A minibinder against a DUF1579 domain protein: what each edit does at the interface

The target is a DUF1579 domain-containing protein from an Acidobacteriota bacterium, and the sequence used here may be one domain of it. The binder is a minibinder of 75 residues.

Target sequence: MQMEMPKVQEQHRRLEKLAGSWVGEETLSPSPWDPKGGPAMGKIEARVGLDGFFLISDYVQERNGKVSYRGHGVYGYDQKQGRWTMHWFDNMGMGCTGVALGIWEGDKLIFQSQGEMGHGRFTYTFLADGRHNFKLENSMDGKNWQLFMELIRVSSETTKVAQSSWPREA

Starting binder sequence: GKYSEEEKQEINKEWYKFRVEFMKTVFLVQMIYKNLLKKFGKYKEKIDEIVVKIFEALGDLYEKVKKFFDELLNQ

This is the structural model for those sequences.
């Protein structure tokens, strides 16, 4: 008897809400790389991958017309723990930053991570109009959280398709 | 160079540890900045001036420590 290949579950399909091309206006905190901080643009290209078992995302942050940060995320579902996962990789030269574990509560997908540099909490709130809110919080003790960034992301793919696919040229 | 591969690994481990503590310091200063703006937002220009100087100084420290480790590893 030959086994059938695995099929995606509802938990994998829920990650499709993150798929597509996204842009969001960001405000960067002062830092040693940019002591004044200020406005930036986050750009995301995300796709369903590995036969639907993962959501694969590329993040680029632009500040003053230049790339200031690059990240790559792989989102999945861990059946053993009953949690969504986010593995994050970036260009900061510190290696893999680890995995965040997530829960889905209504319209919110909430990840938490813990590493040598502290705790992170990442909240996606999916809006009825297809946008999502993104909130980044940090904590030194895992109990007291400070908001670092909050923004709305909008689909740029929908806008591009609407402009380019109109039959004016046909 | 002057160091065995095992000694170079230990030097790189200390360089990594410095970078971890440096980033924790950056996060701490950022948290203080956000809290000061939340509580004392009327003084934003002065707070920004101080924080810019702090981050410029931290950047200078980072580059000096990096140069020290670069020199150790290139001998």
């Amino acid at each position: 008897m030959q086994m059938e290949m695995p099929k995606v579950q509802e938990q994998h399909r829920r990650l499709e809400k993150l798929a597509g091309s996204w842009v969001g206006e960001e405000t960067l905190s002062p830092s040693p790389w940019d002591p004044k901080g200020g406005p930036a643009m986050g750009k995301i290209e995300a796709r369903v991958g590995l036969d639907g078992f993962f959501l694969i995302s590329d993040y680029v942050q632009e500040r003053n017309g230049k790339v200031s940060y690059r990240g790559h995320g792989v989102y999945g579902y861990d059946q053993k723990q009953g949690r969504w996962t986010m593995h994050w990789f970036d260009n900061m030269g510190m290696g893999c930053t680890g995995v965040a574990l997530g829960i889905w509560e209504g319209d919110k997908l909430i990840f938490q991570s813990q590493g040598e540099m502290g705790h992170g909490r990442f909240t996606y709130t999916f809006l009825a109009d297809g946008r999502h809110n993104f909130k980044l919080e940090n904590s030194m003790d895992g109990k007291n959280w400070q908001l670092f960034m909050e923004l709305i992301r909008v689909s740029s793919e929908t806008t591009k398709v609407a402009q380019s696919s109109w039959p004016r040229e046909a | 160079g002057k160091y065995s591969e095992e000694e170079k690994q230990e030097i790189n481990k200390e360089w990594y540890k410095f970078r971890v503590e440096f980033m924790k310091t950056v996060f701490l200063v950022q948290m203080i900045y956000k809290n000061l703006l939340k509580k004392f937002g009327k003084y934003k220009e002065k707070i920004d001036e101080i924080v810019v100087k702090i981050f410029e100084a931290l950047g200078d420290l980072y580059e000096k420590v990096k140069k020290f480790f670069d020199e150790l590893l290139n001998q």

The site on the target joins several loops to the edge of some strands. One loop is rich in proline and carries Ser29, Pro30, Ser31, Pro32, Trp33, Pro35 and Lys36. Nearby loops add Gly93, Met94, Glu116, Met117, Met140, Asn144 and Trp145, and the strands supply Asn138, Ser139, Gln146, Leu147 and Phe148. Most of this surface is apolar, with a few polar groups between.

The binder meets it with two helices. Helix 1 runs along the methionines, Glu116 and the strands, while helix 2 leans on the proline-rich loop. Each trial below edits the baseline, meaning the best design so far, which at first is the starting design. All structures and all verdicts on binding are computed from modelled interfaces; nothing here has been measured.

Trial 1 looks at the binder's Phe55, on helix 2, which packs against the target's Pro30, Ser31, Pro32 and Pro35. What does tyrosine in place of Phe55 do to the predicted binding of the binder?

Result: It is predicted to impair binding. Tyr55 keeps all four contacts and adds a hydrogen bond to the backbone of the target's Pro30, but the neighbouring Glu56 of the binder loses its packing on Pro35. The tyrosine is slightly larger than the phenylalanine, and that may be what this snug spot resists. The baseline stays as it was.

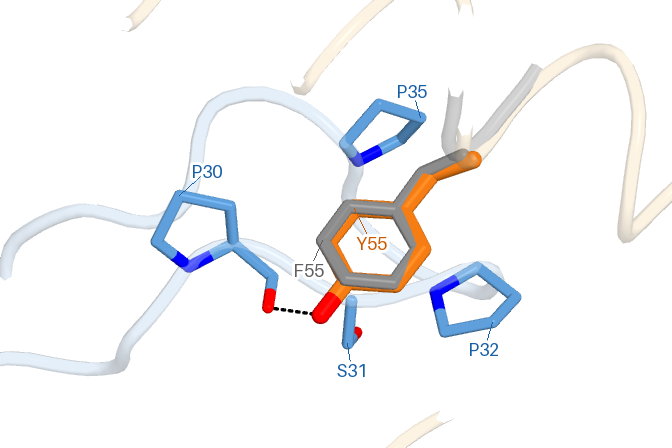
Tyrosine in place of the binder's Phe55 (old side chain gray, new one orange), with the target's Pro30, Ser31, Pro32 and Pro35 in blue. These views use one predicted model apiece and draw its polar contacts as dashes; a bond that most other predictions lack is treated as absent in the text.

Trial 2 makes two edits: histidine in place of Phe22, on helix 1, and asparagine in place of Glu56, on helix 2. In the baseline, Phe22 packs on the target's Pro32 and Glu56 on its Pro35. Predicted gain, loss or no change from the pair?

Result: A predicted loss. His22 and Asn56 each make only slight contact with the proline their predecessor packed on. Both new side chains are smaller, which probably thins the packing, though the trial can't say which edit costs more. The baseline is unchanged.

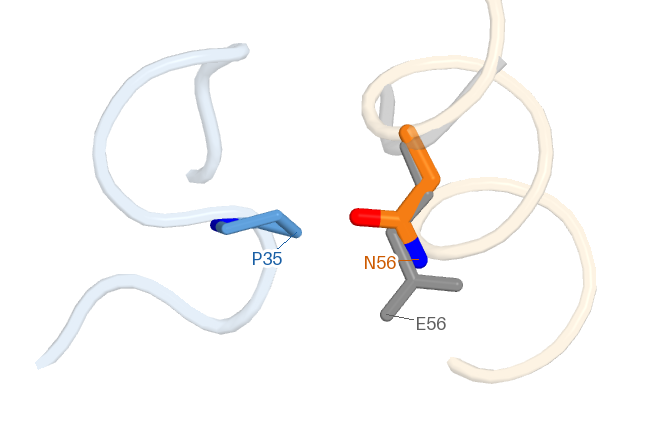
Asparagine in place of the binder's Glu56, beside the target's Pro35.

Trial 3 turns to Lys34 on helix 1, which hydrogen-bonds to the target's Ser29. For the variant with histidine in place of Lys34, in which direction does predicted binding to the target move?

Result: Upward; binding is predicted to improve. His34 keeps the hydrogen bond to Ser29 and also packs on the target's Phe148, while the binder's Met31 picks up contacts with Asn138 and Ser139. An aromatic ring is a natural partner for Phe148, which likely helps. The baseline now carries His34.

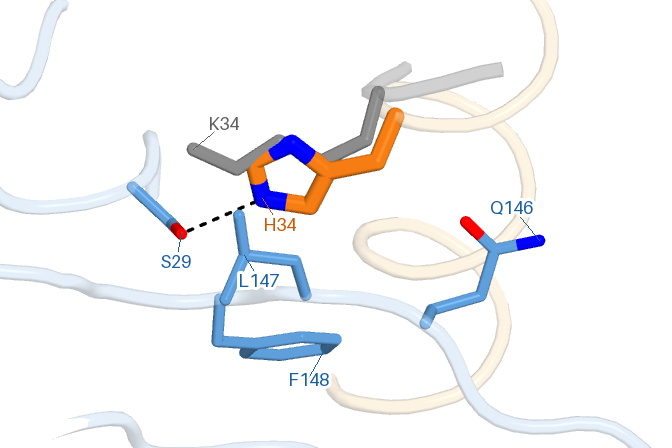
Histidine in place of the binder's Lys34, with the target's Ser29, Gln146, Leu147 and Phe148.

Trial 4 returns to Phe55, still packed on Pro30, Ser31, Pro32 and Pro35 of the target. Compared with the baseline, does histidine in place of Phe55 improve predicted binding?

Result: No, predicted binding is about on a par. His55 keeps the same four contacts and gains a hydrogen bond to the backbone of Pro30. Its ring is no larger than the phenylalanine's, so it probably fits the same space. The baseline stays.

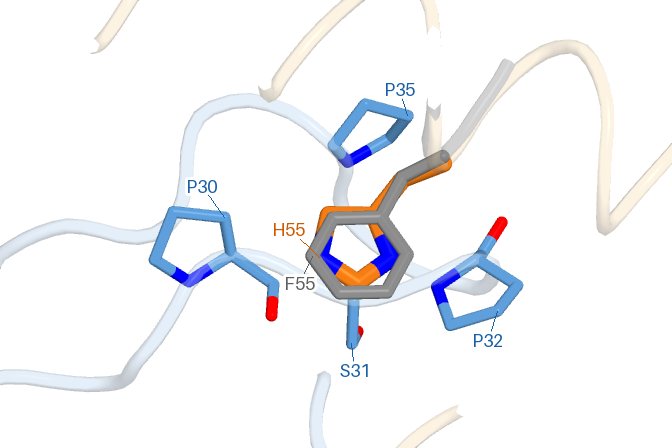
Histidine in place of the binder's Phe55, with the target's Pro30, Ser31, Pro32 and Pro35.

Trial 5 pairs glutamine in place of Met23, on helix 1, with tyrosine in place of Phe55. Met23 packs on the target's Trp33 and Met117; Phe55 covers its usual prolines and Ser31. What do the two edits together do to predicted binding?

Result: They are predicted to impair it badly. Gln23 holds on to Met117 but loses Trp33. Tyr55 again keeps its packing and bonds to the backbone of Pro30. Elsewhere on the binder, Gln30 loses Ser29, and Met31 loses Asn138 and Ser139, while Phe27 gains Ser139. A polar glutamine is a poor match for tryptophan and methionine, but its share of the loss isn't isolated. The baseline holds.

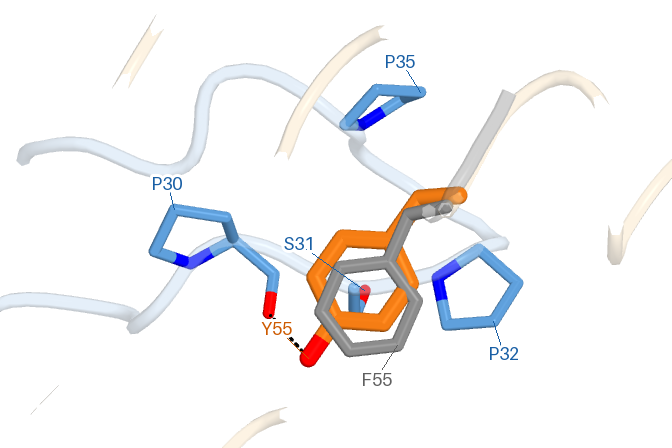
Tyrosine in place of the binder's Phe55, from the paired edit, with the target's Pro30, Ser31, Pro32 and Pro35.

Trial 6 puts tyrosine in place of Val20, on helix 1, and isoleucine in place of Phe55. Val20 only grazes the target's Met94, Glu116 and Met117, whereas Phe55 is fully packed on the proline-rich loop. Is a gain, a loss or no change predicted?

Result: A loss is predicted. Yet Tyr20 now packs properly on Met94 and Glu116, and Ile55 keeps all four of the old contacts. The contacts don't explain the decline, and the trial can't assign it to either edit. The baseline is kept.

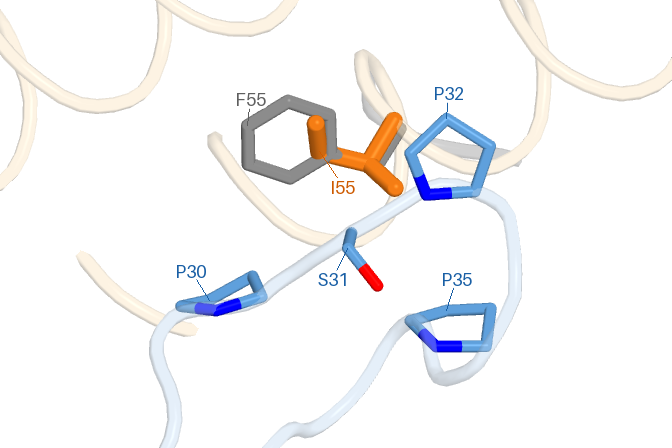
Isoleucine in place of the binder's Phe55, with the target's Pro30, Ser31, Pro32 and Pro35.

Trial 7 concerns Met31, in the middle of helix 1, which packs on the target's Asn138, Ser139, Met140, Gln146 and Phe148. With phenylalanine in place of Met31, which way is binding predicted to shift?

Result: No clear shift either way. Phe31 gives up Asn138 and keeps the other contacts. One large apolar side chain replaces another, which may be why little changes. The baseline remains.

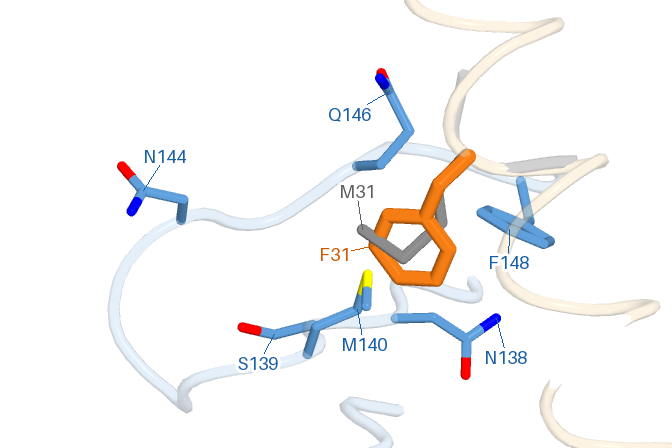
Phenylalanine in place of the binder's Met31, with the target's Asn138, Ser139, Met140, Asn144, Gln146 and Phe148.

Trial 8 edits two neighbours on helix 1: isoleucine in place of Met23, which packs on the target's Trp33 and Met117, and methionine in place of Phe27, which packs on Met117. Set against the baseline, is this version predicted to bind better?

Result: No, it is predicted to bind about equally well. Ile23 trades Trp33 for Met94 and keeps Met117; Met27 leaves Met117 for Asn138. Both positions stay apolar, which probably lets the contacts rearrange at little net cost. The baseline stays put.

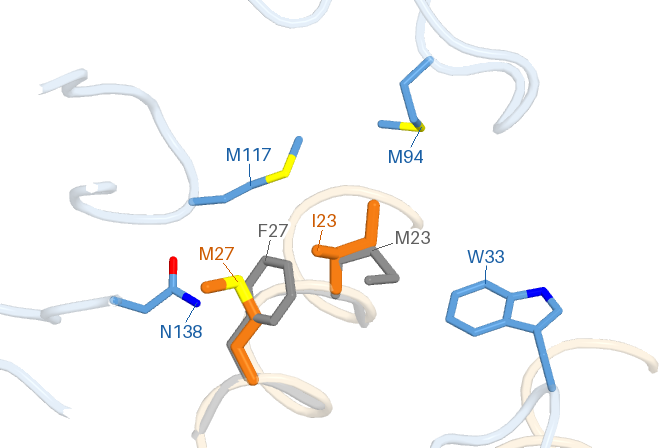
Isoleucine in place of Met23 and methionine in place of Phe27 on the binder, with the target's Trp33, Met94, Met117 and Asn138.

Trial 9 combines serine in place of Lys38, near the end of helix 1, with valine in place of Phe55. Lys38 has only slight contact with the target's Gln146; Phe55 has its full set on the proline-rich loop. What is the predicted effect on binding?

Result: Binding is predicted to stay about the same. Ser38 has no steady contact with the target, Val55 keeps all four of Phe55's, and the binder's Met31 loses Gln146. A small apolar side chain seems able to serve at position 55, although the paired edit could be masking a cost. The baseline doesn't change.

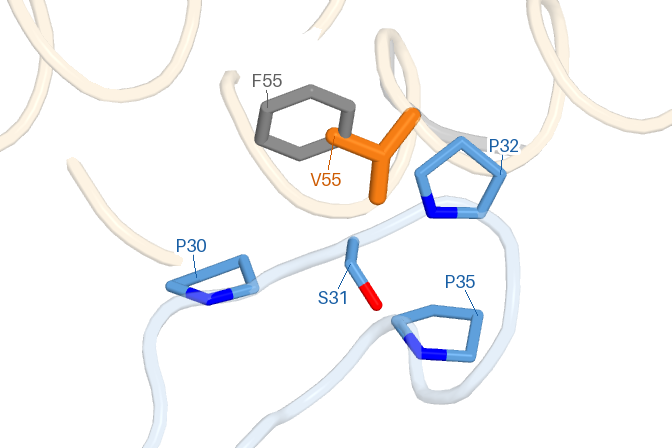
Valine in place of the binder's Phe55, with the target's Pro30, Ser31, Pro32 and Pro35.

Trial 10 places arginine at position 55, in place of the phenylalanine that packs on Pro30, Ser31, Pro32 and Pro35 of the target. Gain, loss or no change in predicted binding?

Result: A large predicted loss. The model can't settle on a reliable placement for this variant, so there are no new contacts to read. A long, charged side chain likely suits this mostly proline surface badly. The baseline stands.

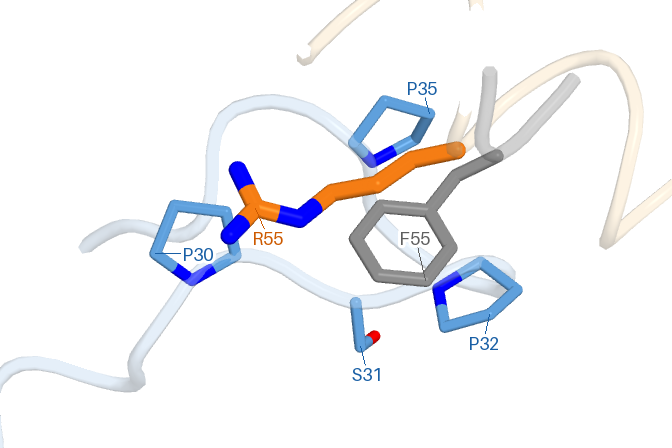
Arginine in place of the binder's Phe55, with the target's Pro30, Ser31, Pro32 and Pro35.

Trial 11 makes three edits: tyrosine in place of Met31, leucine in place of Tyr43 and isoleucine in place of Gly59. Met31 packs on the target's Asn138, Ser139, Met140, Gln146 and Phe148. Tyr43, in the loop between the helices, has no steady contact, and Gly59, on helix 2, just grazes Pro32. Which way does the triple variant move predicted binding?

Result: Upward, with better binding predicted. Tyr31 gives up Ser139, keeps the rest and adds a hydrogen bond to the backbone of Asn144. Ile59 packs on Pro32 and Trp33, and the binder's Phe22 and Tyr62 also reach Trp33. Leu43 still touches nothing on the target, and Lys24 exchanges Met117 for Glu116. More apolar cover over Trp33 and a tyrosine that both packs and bonds are plausible reasons, but the three edits can't be ranked. The baseline now carries Tyr31, Leu43 and Ile59 along with His34.

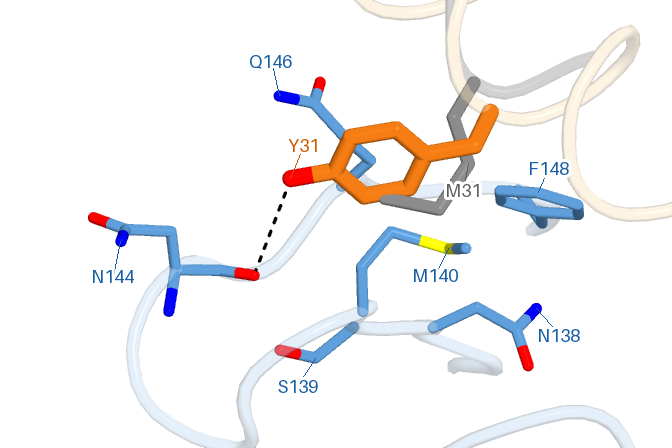
Tyrosine in place of the binder's Met31, with the target's Asn138, Ser139, Met140, Asn144, Gln146 and Phe148.

Trial 12 also has three edits: histidine in place of Asn35, serine in place of Lys38 and tyrosine in place of Phe55. Asn35, on helix 1, packs on and hydrogen-bonds to the target's Gln146, which Lys38 only grazes. Phe55 sits on the proline-rich loop as before. Is this version predicted to improve on the baseline?

Result: No, predicted binding declines sharply. His35 and Ser38 have only slight contact with Gln146, though the backbone of His34 now bonds to it. Tyr55 repeats its earlier contacts. Phe22 loses Trp33, Val52 loses Lys36 and Glu56 loses Pro35. The lost side-chain bond to Gln146 may contribute, alongside a tyrosine that also did poorly alone. The baseline is retained.

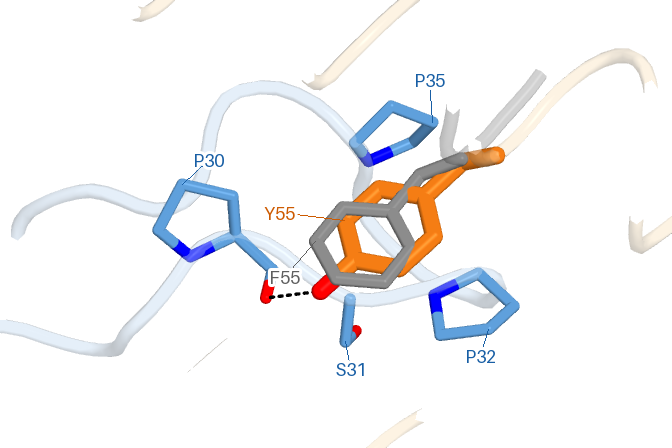
Tyrosine in place of the binder's Phe55, from the triple edit, with the target's Pro30, Ser31, Pro32 and Pro35.

Trial 13 puts glutamine in place of Tyr31, asparagine in place of His34 and glutamine in place of Ile59. Tyr31 packs on the target's Asn138, Met140, Gln146 and Phe148 and bonds to the backbone of Asn144; His34 bonds to Ser29 and packs on Phe148; Ile59 packs on Pro32 and Trp33. What do these edits do to predicted binding?

Result: They are predicted to weaken it. Gln31 keeps only Gln146, and Asn34 merely grazes Ser29 and Leu147. Gln59 stays on Pro32, with a hydrogen bond to its backbone, but loses Trp33. Replacing two aromatic side chains and an apolar one with polar ones probably strips cover from Phe148 and Trp33. The baseline is unaltered.

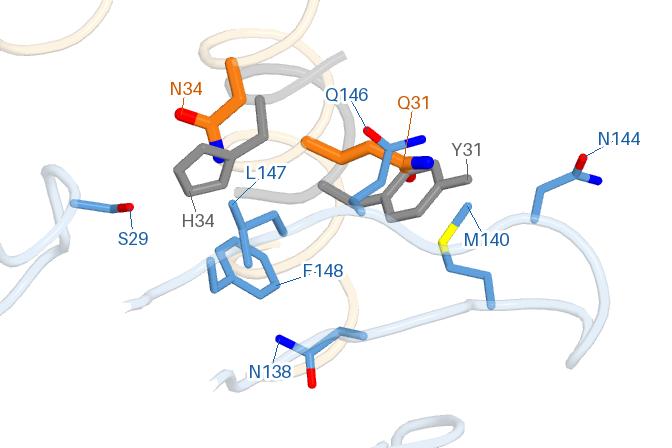
Glutamine in place of Tyr31 and asparagine in place of His34 on the binder, with the target's Ser29, Asn138, Met140, Asn144, Gln146, Leu147 and Phe148.

Trial 14 takes Lys24, on helix 1, which packs on the target's Glu116, and puts tyrosine in its place. Is the prediction a gain, a loss or no change?

Result: The prediction is a loss. Tyr24 packs on Met117 and Met140 instead of Glu116, and the binder's Tyr31 loses Phe148. The bulky newcomer may be crowding Tyr31. The baseline carries on.

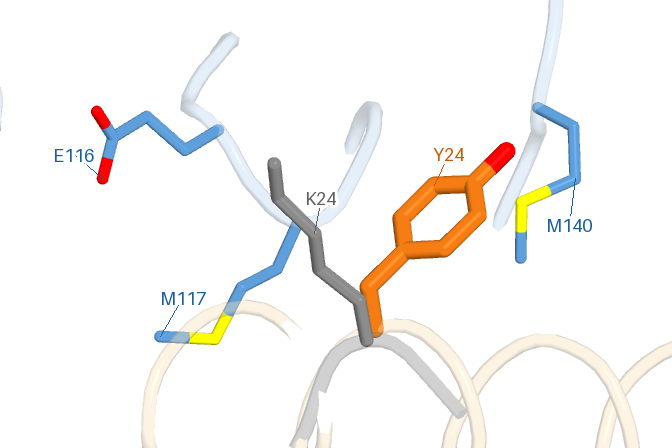
Tyrosine in place of the binder's Lys24, with the target's Glu116, Met117 and Met140.

Trial 15 edits helix 2 twice, with isoleucine in place of Val51, which packs on the target's Pro30, and tryptophan in place of Phe55, which packs on Pro30, Ser31, Pro32 and Pro35. In what direction is binding predicted to change?

Result: Sharply downward. Ile51 still packs on Pro30, and Trp55 keeps its four contacts and bonds to the backbone of Pro35. Around them, however, Glu56 loses Pro35, and Ile59 and Tyr62 lose Trp33; Lys24 gains Met117. Tryptophan's size may push helix 2 out of its best fit, though Ile51 can't be ruled out. The baseline is kept.

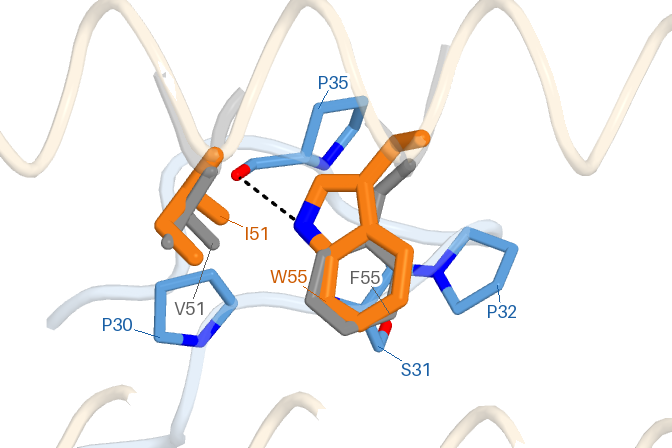
Isoleucine in place of Val51 and tryptophan in place of Phe55 on the binder, with the target's Pro30, Ser31, Pro32 and Pro35.

Trial 16 places isoleucine at Lys24, which packs on the target's Glu116, and glutamate at Lys38, which grazes Gln146. Does this double variant beat the baseline in predicted binding?

Result: No, the two are predicted to be about level. Ile24 still packs on Glu116 and Glu38 still grazes Gln146. With the contacts preserved, a positive charge at position 24 doesn't look essential, unless the two edits offset each other. The baseline remains in place.

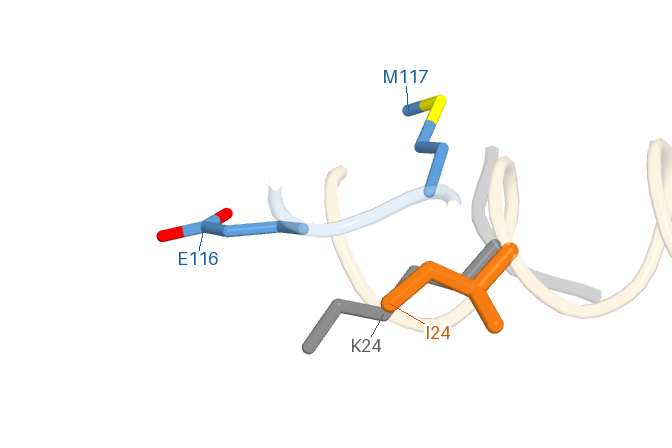
Isoleucine in place of the binder's Lys24, with the target's Glu116 and Met117.

Trial 17 goes to the far end of the binder, where Gln75 has no steady contact with the target. What does serine in place of Gln75 do to predicted binding?

Result: It is predicted to leave binding about the same. Ser75 touches nothing on the target either; the only shift is that Lys24 gains Met117. A small polar swap away from the interface would be expected to matter little. The baseline stays.

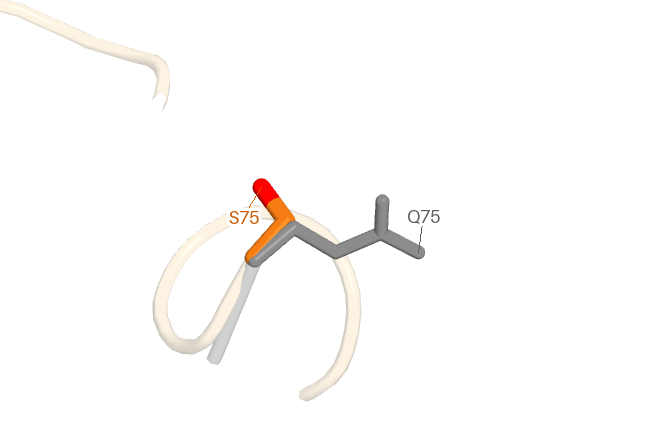
Serine in place of the binder's Gln75, with no target residue close enough to be drawn.

Trial 18 pairs aspartate in place of Asn35 with lysine in place of Asp60. Asn35 packs on and hydrogen-bonds to the target's Gln146, while Asp60, on helix 2, has no steady contact. Predicted gain, loss or no change?

Result: A predicted gain. Asp35 keeps the hydrogen bond to Gln146 without the packing, Lys60 still has no steady contact, and Lys24 gains Met117. These contacts don't fully explain the improvement, and the two edits can't be separated. The baseline takes on Asp35 and Lys60.

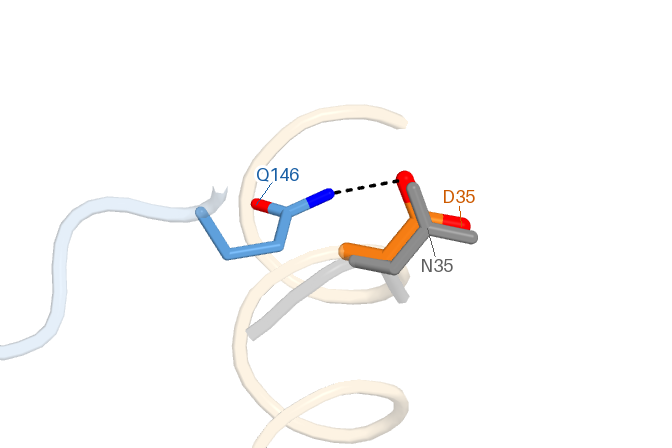
Aspartate in place of the binder's Asn35, with the target's Gln146.

That last version is the overall best, and it is predicted to bind far better than the starting design. It differs from the start by Tyr31, His34, Asp35, Leu43, Ile59 and Lys60.

Final binder sequence: GKYSEEEKQEINKEWYKFRVEFMKTVFLVQYIYHDLLKKFGKLKEKIDEIVVKIFEALIKLYEKVKKFFDELLNQ

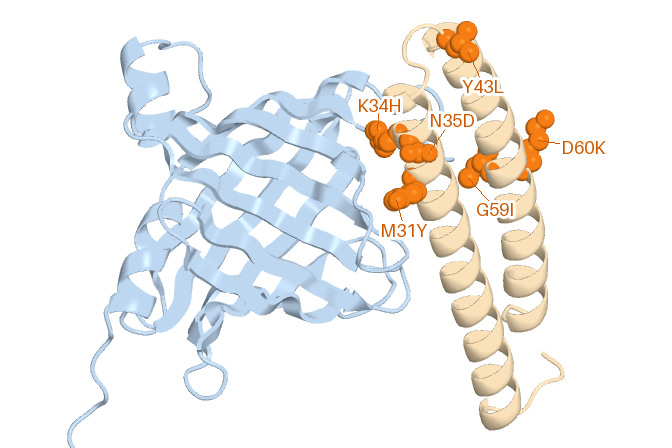
The whole final complex, with the target in pale blue, the binder in pale orange and the side chains that differ from the start as orange spheres.

What does this target want from a binder? On the proline-rich loop, the predictions favor a side chain at position 55 no bulkier than phenylalanine. Histidine holds level there, and so does valine alongside another edit. Tyrosine loses on its own, arginine loses heavily, and tryptophan does too in a pair. An added hydrogen bond doesn't rescue the larger rings. Isoleucine also loses, but only together with Tyr20, so its case is open.

Around Trp33 and Met117, the predictions favor apolar side chains at positions 22, 23, 27 and 59, with the caveat that each was edited only in combination. Near Phe148, histidine at 34 is the clearest single gain. Tyrosine at 31 looks good as part of a group, and methionine and phenylalanine are about equal there. At position 35, a side chain that hydrogen-bonds to Gln146 seems worth keeping, with aspartate the favored choice so far. Position 24 appears to accept lysine or isoleucine but not tyrosine.

The things to avoid are extra bulk or charge against the prolines, and polar replacements where the binder covers Trp33 and Phe148. All of this is what the models favor, and only an experiment can show whether any of these designs binds.